# Substitutions in a minibinder for a putative restriction endonuclease domain

The target is a putative restriction endonuclease domain-containing protein from the PVC group.

Target sequence: MSALPSSPLVSVEEYLAGEAVAEQKHEYVGGMIYMMAGGRNRHHRIATNAVATLHAGLRGQRCAAFNSDTKVRVRSTPKTRFYYPDAMVVCEPNPEDDVFQDQPVVIVEVLSESTRRVDEGEKRDAYLTIPSLRVLLLVEPERPRVSVDRRGSDGGFERSWREGEDAVVALPELGSELPLRELYAA

Starting binder: MKKRYPIRPTPLNGKTLSPEKRAELWKAIVKVGSKYGASNIEEFKKEAKEVASKYGYDVTIDPDDDDQ

The two are predicted to dock like this:
């Protein structure tokens, strides 16, 4: 029996070719394409603070922090996905000429109300499949609260959170930390 | 807020494009999106549909979740 004609899905090759000439970022989920809209200044300020704090804590180490312009490629899910995390740390980076990273160690996503369900559901689940990932941080934009998914010794993730300006997310995986006061600094 | 707009090209009459023409179609849609962005979503929708029709395709661009 022949395959059905037509395909509404966009291939990974087609997605990447389009993304190379796009001025708007698009997320890719197994053939589905989502154009991303901009965020509010508060969202962007928190994301910037996350990158800056992670970057400062990594000085002198082989790991590097990347901002929201770097794609993560998720191949551990049944179909390939590409996302733009608000911040991520990679300790075995892809070659400098690549346009994505495959092996994030830490991912930070600043939540938004319009995409919260996706961020806390399907996207979170996809990130937690990535073998290199040790910590996923979901950051509330409107108050000092961070959800922490941390990989344990059994390989599974345990969820906790930190709340309040004086709280600190320890990052022993990087020999570093992420104080909420820094994350939410004006 | 980080809204997402799914972009879904769909063939109008079961037409199948070569991989090269599909890539060409997708790049063309992306260029329209770059011209207008999310700030001009209705203009993006209108021109994207015009461009896609030249390839025998429709395209829909609607938010995943409406804030309403």
């Amino acid at each position: 029996m022949s395959a059905l004609p037509s395909s509404p899905l966009v291939s990974v090759e087609e997605y990447l070719a389009g993304e190379a000439v796009a001025e708007q970022k698009h997320e890719y989920v197994g053939g589905m394409i989502y154009m991303m809209a901009g965020g509010r200044n508060r969202h962007h300020r928190i994301a910037t603070n996350a990158v800056a704090t992670l970057h400062a804590g990594l000085r002198g180490q082989r790991c590097a922090a990347f901002n929201s312009d770097t794609k993560v490629r998720v191949r551990s899910t049944p179909k390939t996905r590409f996302y733009y995390p608000d911040a991520m740390v990679v300790c075995e980076p892809n070659p400098e000429d690549d346009v994505f990273q495959d092996q994030p160690v830490v991912i930070v996503e600043v939540l938004s109300e319009s995409t919260r369900r996706v961020d806390e559901g399907e996207k979170r689940d996809a990130y937690l499949t990535i073998p290199s990932l040790r910590v996923l941080l979901l950051v509330e934009p409107e108050r000092p609260r961070v959800s922490v998914d941390r990989r344990g010794s059994d390989g599974g993730f345990e969820r906790s959170w930190r709340e309040g300006e004086d709280a600190v997310v320890a990052l022993p995986e990087l020999g570093s930390e992420l104080p909420l006061r820094e994350l939410y600094a004006a | 807020m980080k809204k997402r707009y799914p972009i879904r090209p769909t063939p109008l009459n079961g037409k199948t494009l070569s991989p090269e023409k599909r890539a060409e179609l997708w790049k063309a849609i992306v260029k329209v999106g770059s011209k207008y962005g999310a700030s001009n979503i209705e203009e993006f929708k209108k021109e994207a549909k015009e461009v896609a029709s030249k390839y025998g395709y429709d395209v829909t661009i609607d938010p995943d979740d409406d804030d309403q």

The structures and binding effects described here, however plausible, are computed predictions rather than measurements.

1. What does Lys27→Asp do in the binder's first helix? The design is far less likely to bind, by the model, so the starting sequence remains the baseline. Lysine rests against target Ala17, whereas the aspartate version cannot be placed reliably. A short, negative side chain probably suits neither that nonpolar spot nor the target's nearby glutamates.

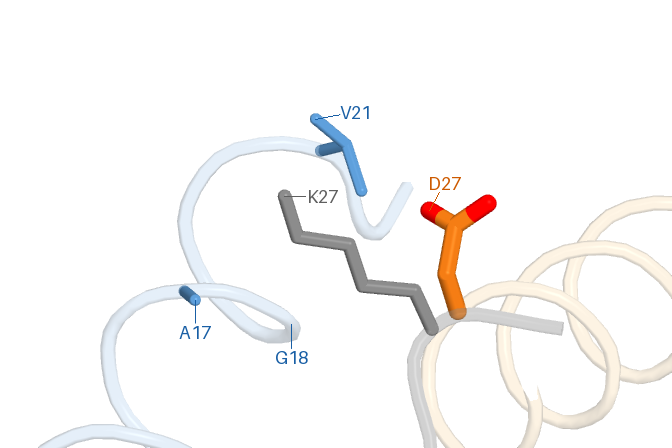
Lys27→Asp, with the old side chain gray, the new one orange, and target Ala17, Gly18 and Val21 blue. The close-ups each come from a single predicted structure, whose polar contacts are dashed; the text follows the consensus of the predictions, so the two can differ.

2. How do Lys3→Tyr, Tyr5→Met and Thr10→Trp in the binder's first strand fare with the loop substitution Asp65→Tyr? They come out behind in the prediction and are dropped. Positions 3 and 5 keep their backbone pairing, and Trp10 reaches target Pro5 and Pro8. However, position 3 leaves target Ser114, and binder Lys2 loses target His43 and Thr115, which may outweigh the gains.

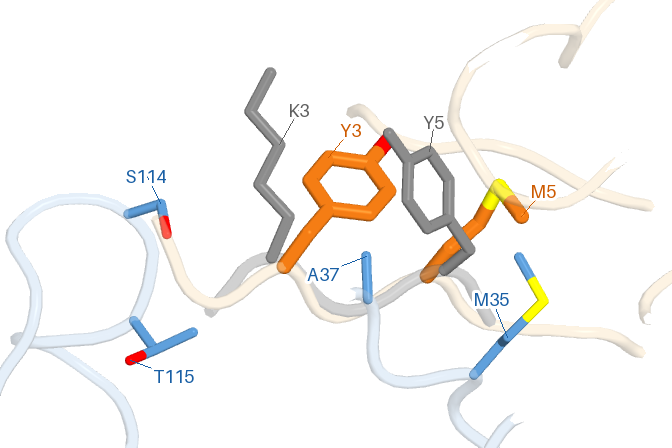
Lys3→Tyr and Tyr5→Met with target Met35, Ala37, Ser114 and Thr115.

3. What follows from Thr16→Glu, Ala38→Ile, Glu47→Ala and Thr60→Asn? The model rates binding less likely, and the baseline stands. Only Ile38, in a loop, touches the target steadily, adding Met35 to its Ala37 contact. Meanwhile binder Lys2 loses its salt bridges to target Asp86 and Glu109, a possible cost that cannot be traced to one substitution.

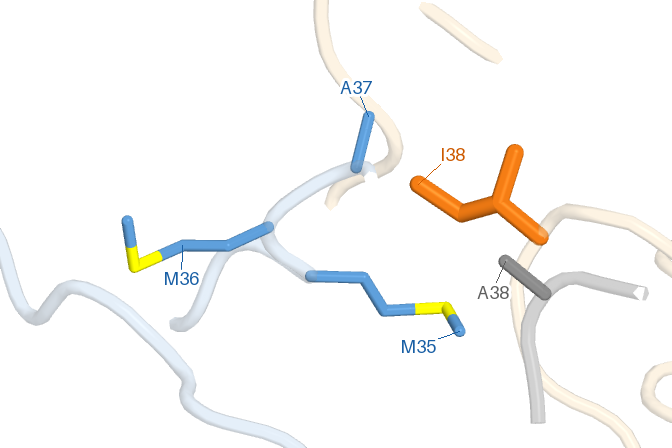
Ala38→Ile beside target Met35, Met36 and Ala37.

4. What if Gly14→Ser accompanies Arg22→Val, Lys27→Trp and Val30→Tyr in the first helix? The set falls behind in the prediction and is discarded. Trp27 spreads over target Ala17, Gly18 and Val21, and Tyr30 keeps valine's partners. But the binder shifts, and Val22 cannot reproduce arginine's salt bridge to target Glu14 or its hydrogen bond to the Leu9 backbone.

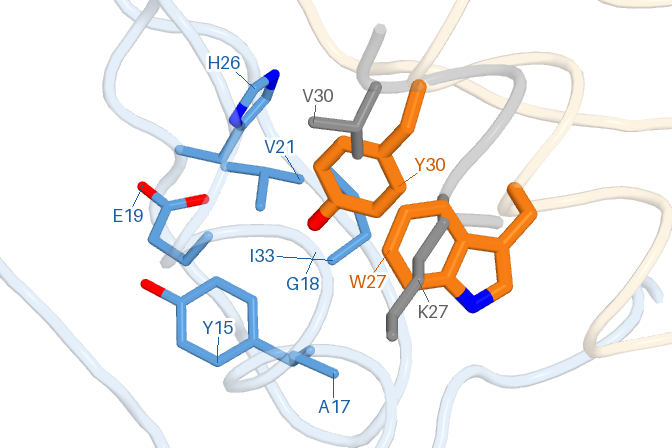
Val30→Tyr and Lys27→Trp among target residues including Ala17, Gly18, Val21 and His26.

5. How does Pro6→Leu affect the first strand? The design comes out far ahead in the prediction and becomes the baseline. Proline touches target Tyr34, while leucine lies against both Met32 and Tyr34. Its longer nonpolar side chain plausibly covers this surface better, and its freer backbone may suit a paired strand.

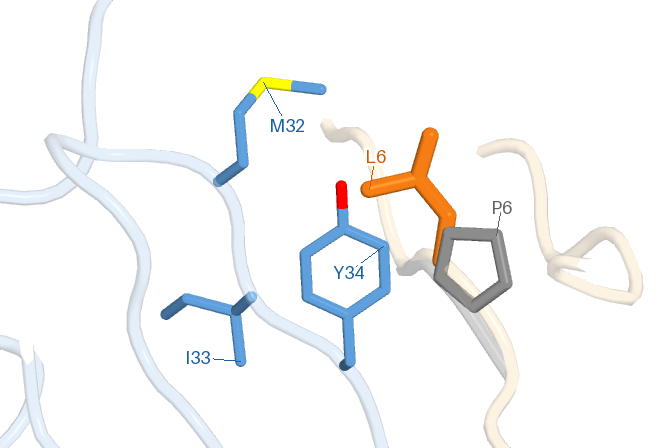
Pro6→Leu with target Met32, Ile33 and Tyr34.

6. What comes of Ser34→Asn in the first helix? Binding is more likely, by the model, and Asn34 joins the baseline. Serine hydrogen-bonds to the backbone of target Glu23; asparagine bonds to the backbones of both Val21 and Glu23 and also touches Ala22. The longer amide seems well suited to the place where the target's helix gives way to a loop.

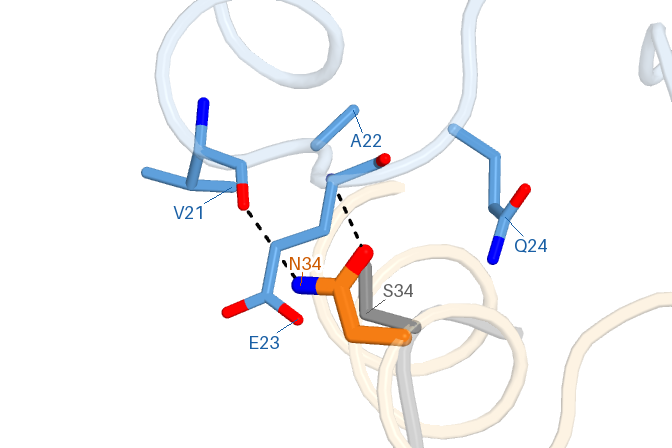
Ser34→Asn beside target Val21, Ala22, Glu23 and Gln24.

7. Where does Arg22→Pro leave the design? It lands behind in the prediction, so arginine stays. Proline only grazes target Glu14, giving up both the salt bridge there and the hydrogen bond to the target's Leu9 backbone. Those losses probably matter, and proline may also strain the helix.

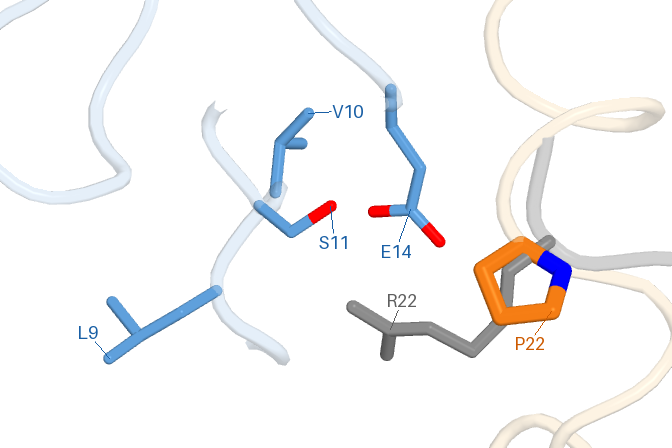
Arg22→Pro near target Leu9, Val10, Ser11 and Glu14.

8. What happens with Asn34→Ala? By the model, this version is less likely to bind, and Asn34 is retained. Alanine still touches target Glu23, but its methyl group cannot hydrogen-bond to the backbone there or at Val21. Together with round 6, this suggests that the position's value lies in its polar bonds.

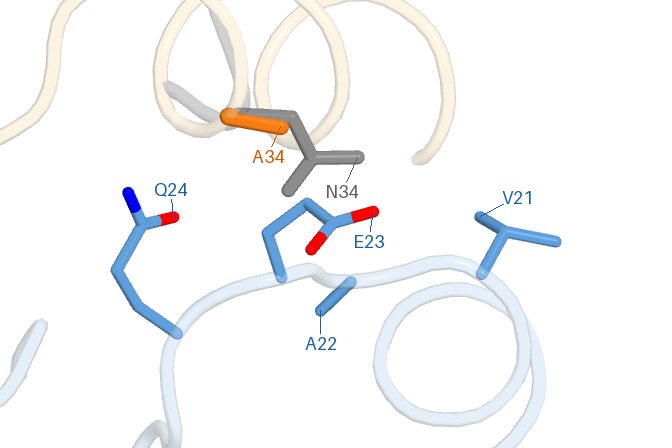
Asn34→Ala with target Val21, Ala22, Glu23 and Gln24.

9. How does Asp66→Asn, in the binder's tail, compare? The prediction is about level, and the baseline holds. Aspartate forms a salt bridge with target Arg117, which neutral asparagine merely brushes. That charge pair appears to contribute little, perhaps because the tail is mobile.

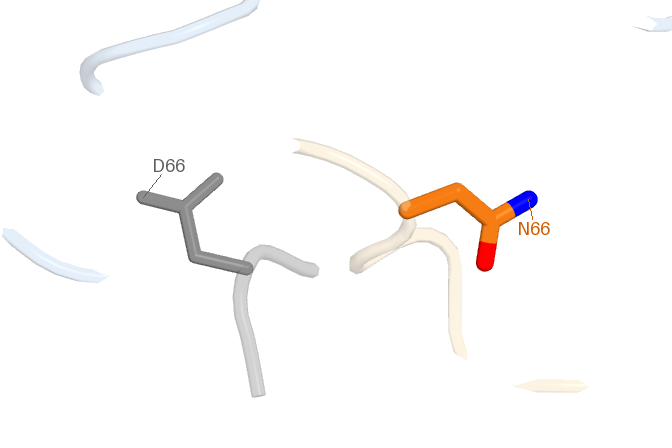
Asp66→Asn, with the old binder laid onto the new pose and no target residue close enough to draw.

10. What does Phe44→Tyr bring to the second helix? The design is about as likely to bind, by the model, so phenylalanine stays. Either ring rests against target Met35, and the added hydroxyl finds no partner on the target.

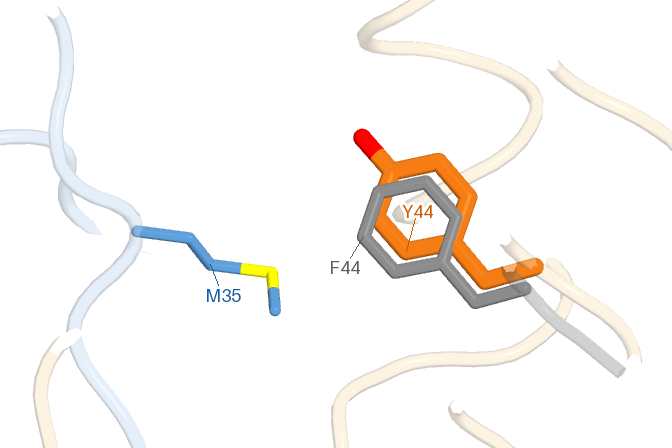
Phe44→Tyr beside target Met35.

11. What is the effect of Asp65→Trp in the tail? It roughly ties in the prediction and is not adopted. Both residues touch target Ser114, and binder Asp66 gains a backbone hydrogen bond to that serine. The much larger ring reaches no additional target residue, which may explain the tie.

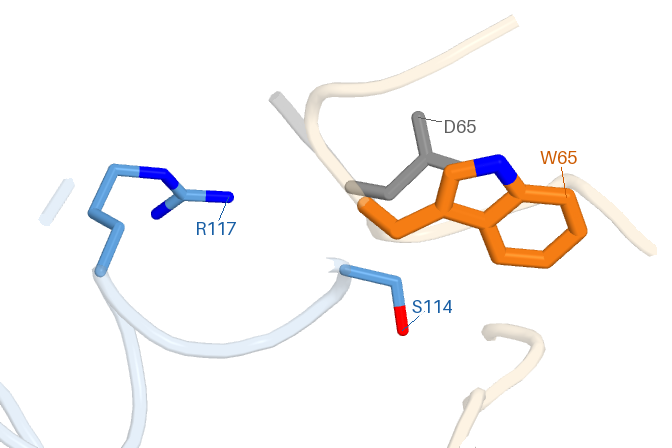
Asp65→Trp near target Ser114 and Arg117.

12. How do Arg22→Pro, Ala23→Gly, Val30→Ile and Ala38→Val perform together? They come out behind in the prediction, and none is kept. Val38 settles against target Met35 and Ala37, but Ile30 lacks valine's contact with target His26, and Pro22 again forfeits arginine's polar bonds. Round 7 suggests that proline could be enough to explain the decline.

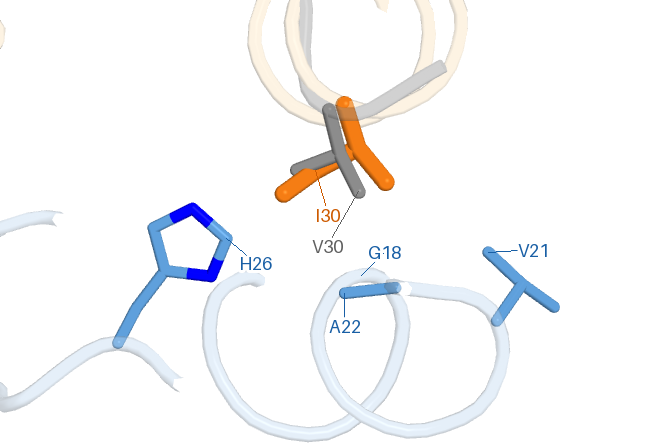
Val30→Ile with target Gly18, Val21, Ala22 and His26.

13. What about Arg4→Val, Gly33→Gln, Ile41→Trp and Asp64→Phe? The model makes binding far less likely, and the baseline is unchanged. Val4 keeps target Tyr34 and Met36 but loses Val118 and the salt bridges to Glu27 and Glu122. Phe64 stays on target Tyr34, and Trp41 makes no lasting target contact. Gln33 reaches target His26 and Met35, while binder Ile7 and Phe44 lose that methionine. Disturbed packing there may contribute, though no single cause is isolated.

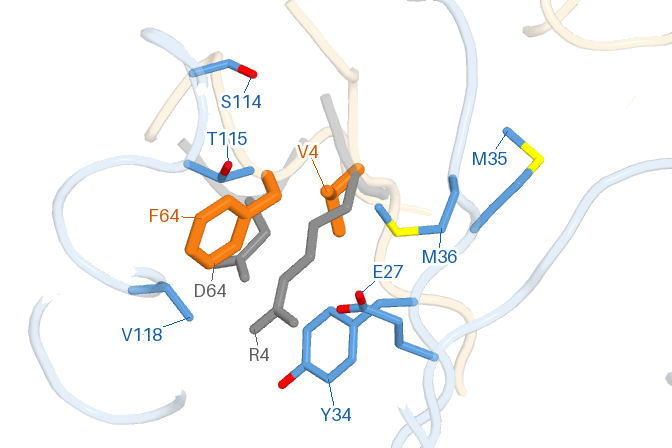
Arg4→Val and Asp64→Phe among target residues including Glu27, Tyr34, Met36 and Val118.

14. What results from Met1→Glu, Arg8→Gln, Ala23→Lys and Lys27→Val? The combination comes out ahead in the prediction, and all four enter the baseline. Glu1 trades a backbone bond with target Gly39 for hydrogen bonds to the backbones of target Glu113 and Ser114. Lys23 and Val27 both lean on target Ala17, while Gln8 gives up target Ser7. Better anchoring of the binder's N-terminus may help, but the credit belongs to the group.

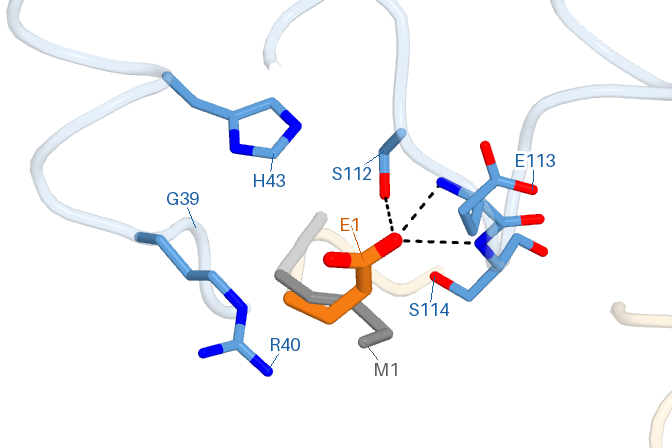
Met1→Glu with target Gly39, Arg40, His43, Ser112, Glu113 and Ser114.

15. How does the design respond to Arg4→Asn in the first strand? It is about equally likely to bind, by the model, and Arg4 remains. Asparagine loses the salt bridges to target Glu27 and Glu122 and the contacts with Tyr34 and Val118, but keeps Met36 and hydrogen-bonds to the Ala37 backbone. Either the new bond compensates or the bridges matter little, so their loss alone is unlikely to explain round 13.

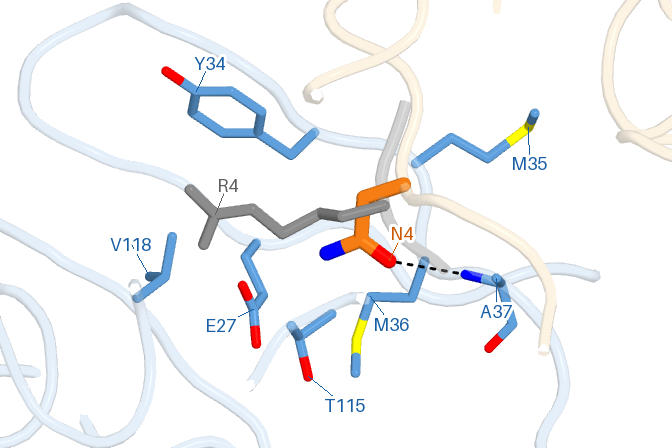
Arg4→Asn among target residues including Glu27, Tyr34, Met36 and Ala37.

16. Where do Arg8's replacement and three helix positions lead when changed by Gln8→Trp, Arg22→Leu, Gly33→Gln and Asn34→Tyr? The design finishes far behind in the prediction and is set aside. Trp8 covers target Leu9 and Met32, and Gln33 bonds to target Gln24 and His26. Yet Leu22 and Tyr34, though still touching the target, lose their hydrogen bonds to its backbone, and the salt bridge to target Glu14 disappears. Removing both polar anchors probably hurts, in line with rounds 7 and 8.

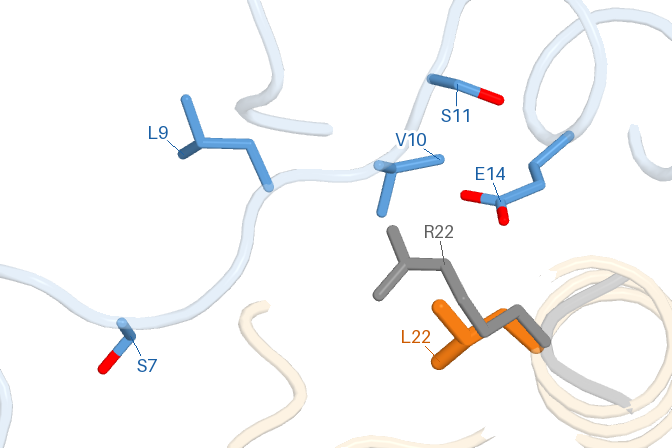
Arg22→Leu near target Ser7, Leu9, Val10, Ser11 and Glu14.

17. What does Thr16→Val do in the loop before the first helix? The prediction is essentially unmoved, and threonine stays. It only skims target Ser6, and valine has no stable target contact, so the position seems peripheral.

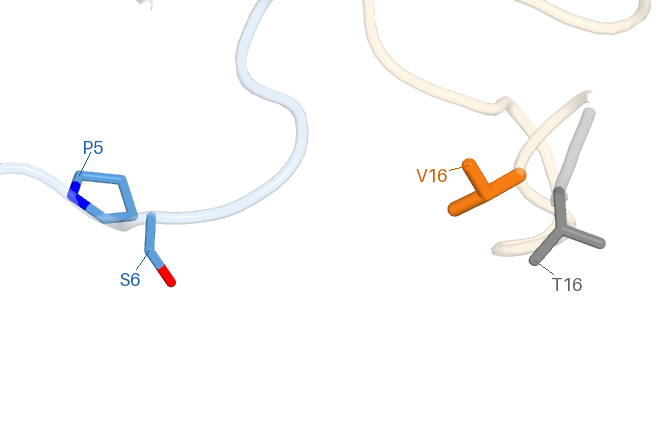
Thr16→Val beside target Pro5 and Ser6.

The best design is the baseline from round 14, which is far more likely to bind than the start, by the model. It carries Met1→Glu, Pro6→Leu, Arg8→Gln, Ala23→Lys, Lys27→Val and Ser34→Asn.

Final binder: EKKRYLIQPTPLNGKTLSPEKRKELWVAIVKVGNKYGASNIEEFKKEAKEVASKYGYDVTIDPDDDDQ

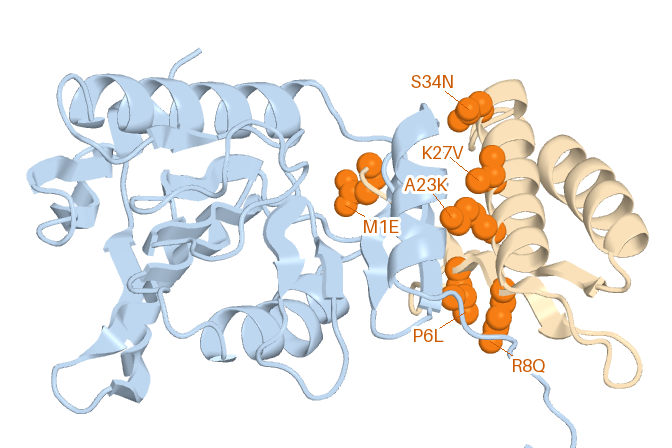
The final complex, with the target pale blue, the binder pale orange and side chains that differ from the start as orange spheres.

The predictions favor a binder strand whose positions 3, 5 and 7 pair with the backbone of target Ala37, Met35 and Ile33, with a nonpolar leucine at 6 covering target Met32 and Tyr34. Just before that strand, binder Glu1 and Lys2 hold the target's Ser112 to Ser114 loop, and the lysine pairs with target Asp86.

Along the binder's first helix, they favor two polar anchors: arginine at 22 for target Glu14 and the nearby backbone, and asparagine at 34 for the backbone of target Val21 and Glu23. Between these, binder Trp26, Val27 and Val30 supply nonpolar contact.

The model tolerates the single substitutions tried at binder positions 4, 16, 44, 65 and 66. It disfavors aspartate at 27, proline at 6 or 22, and alanine at 34, and it does not reward combinations that add bulky contacts while sacrificing the polar anchors.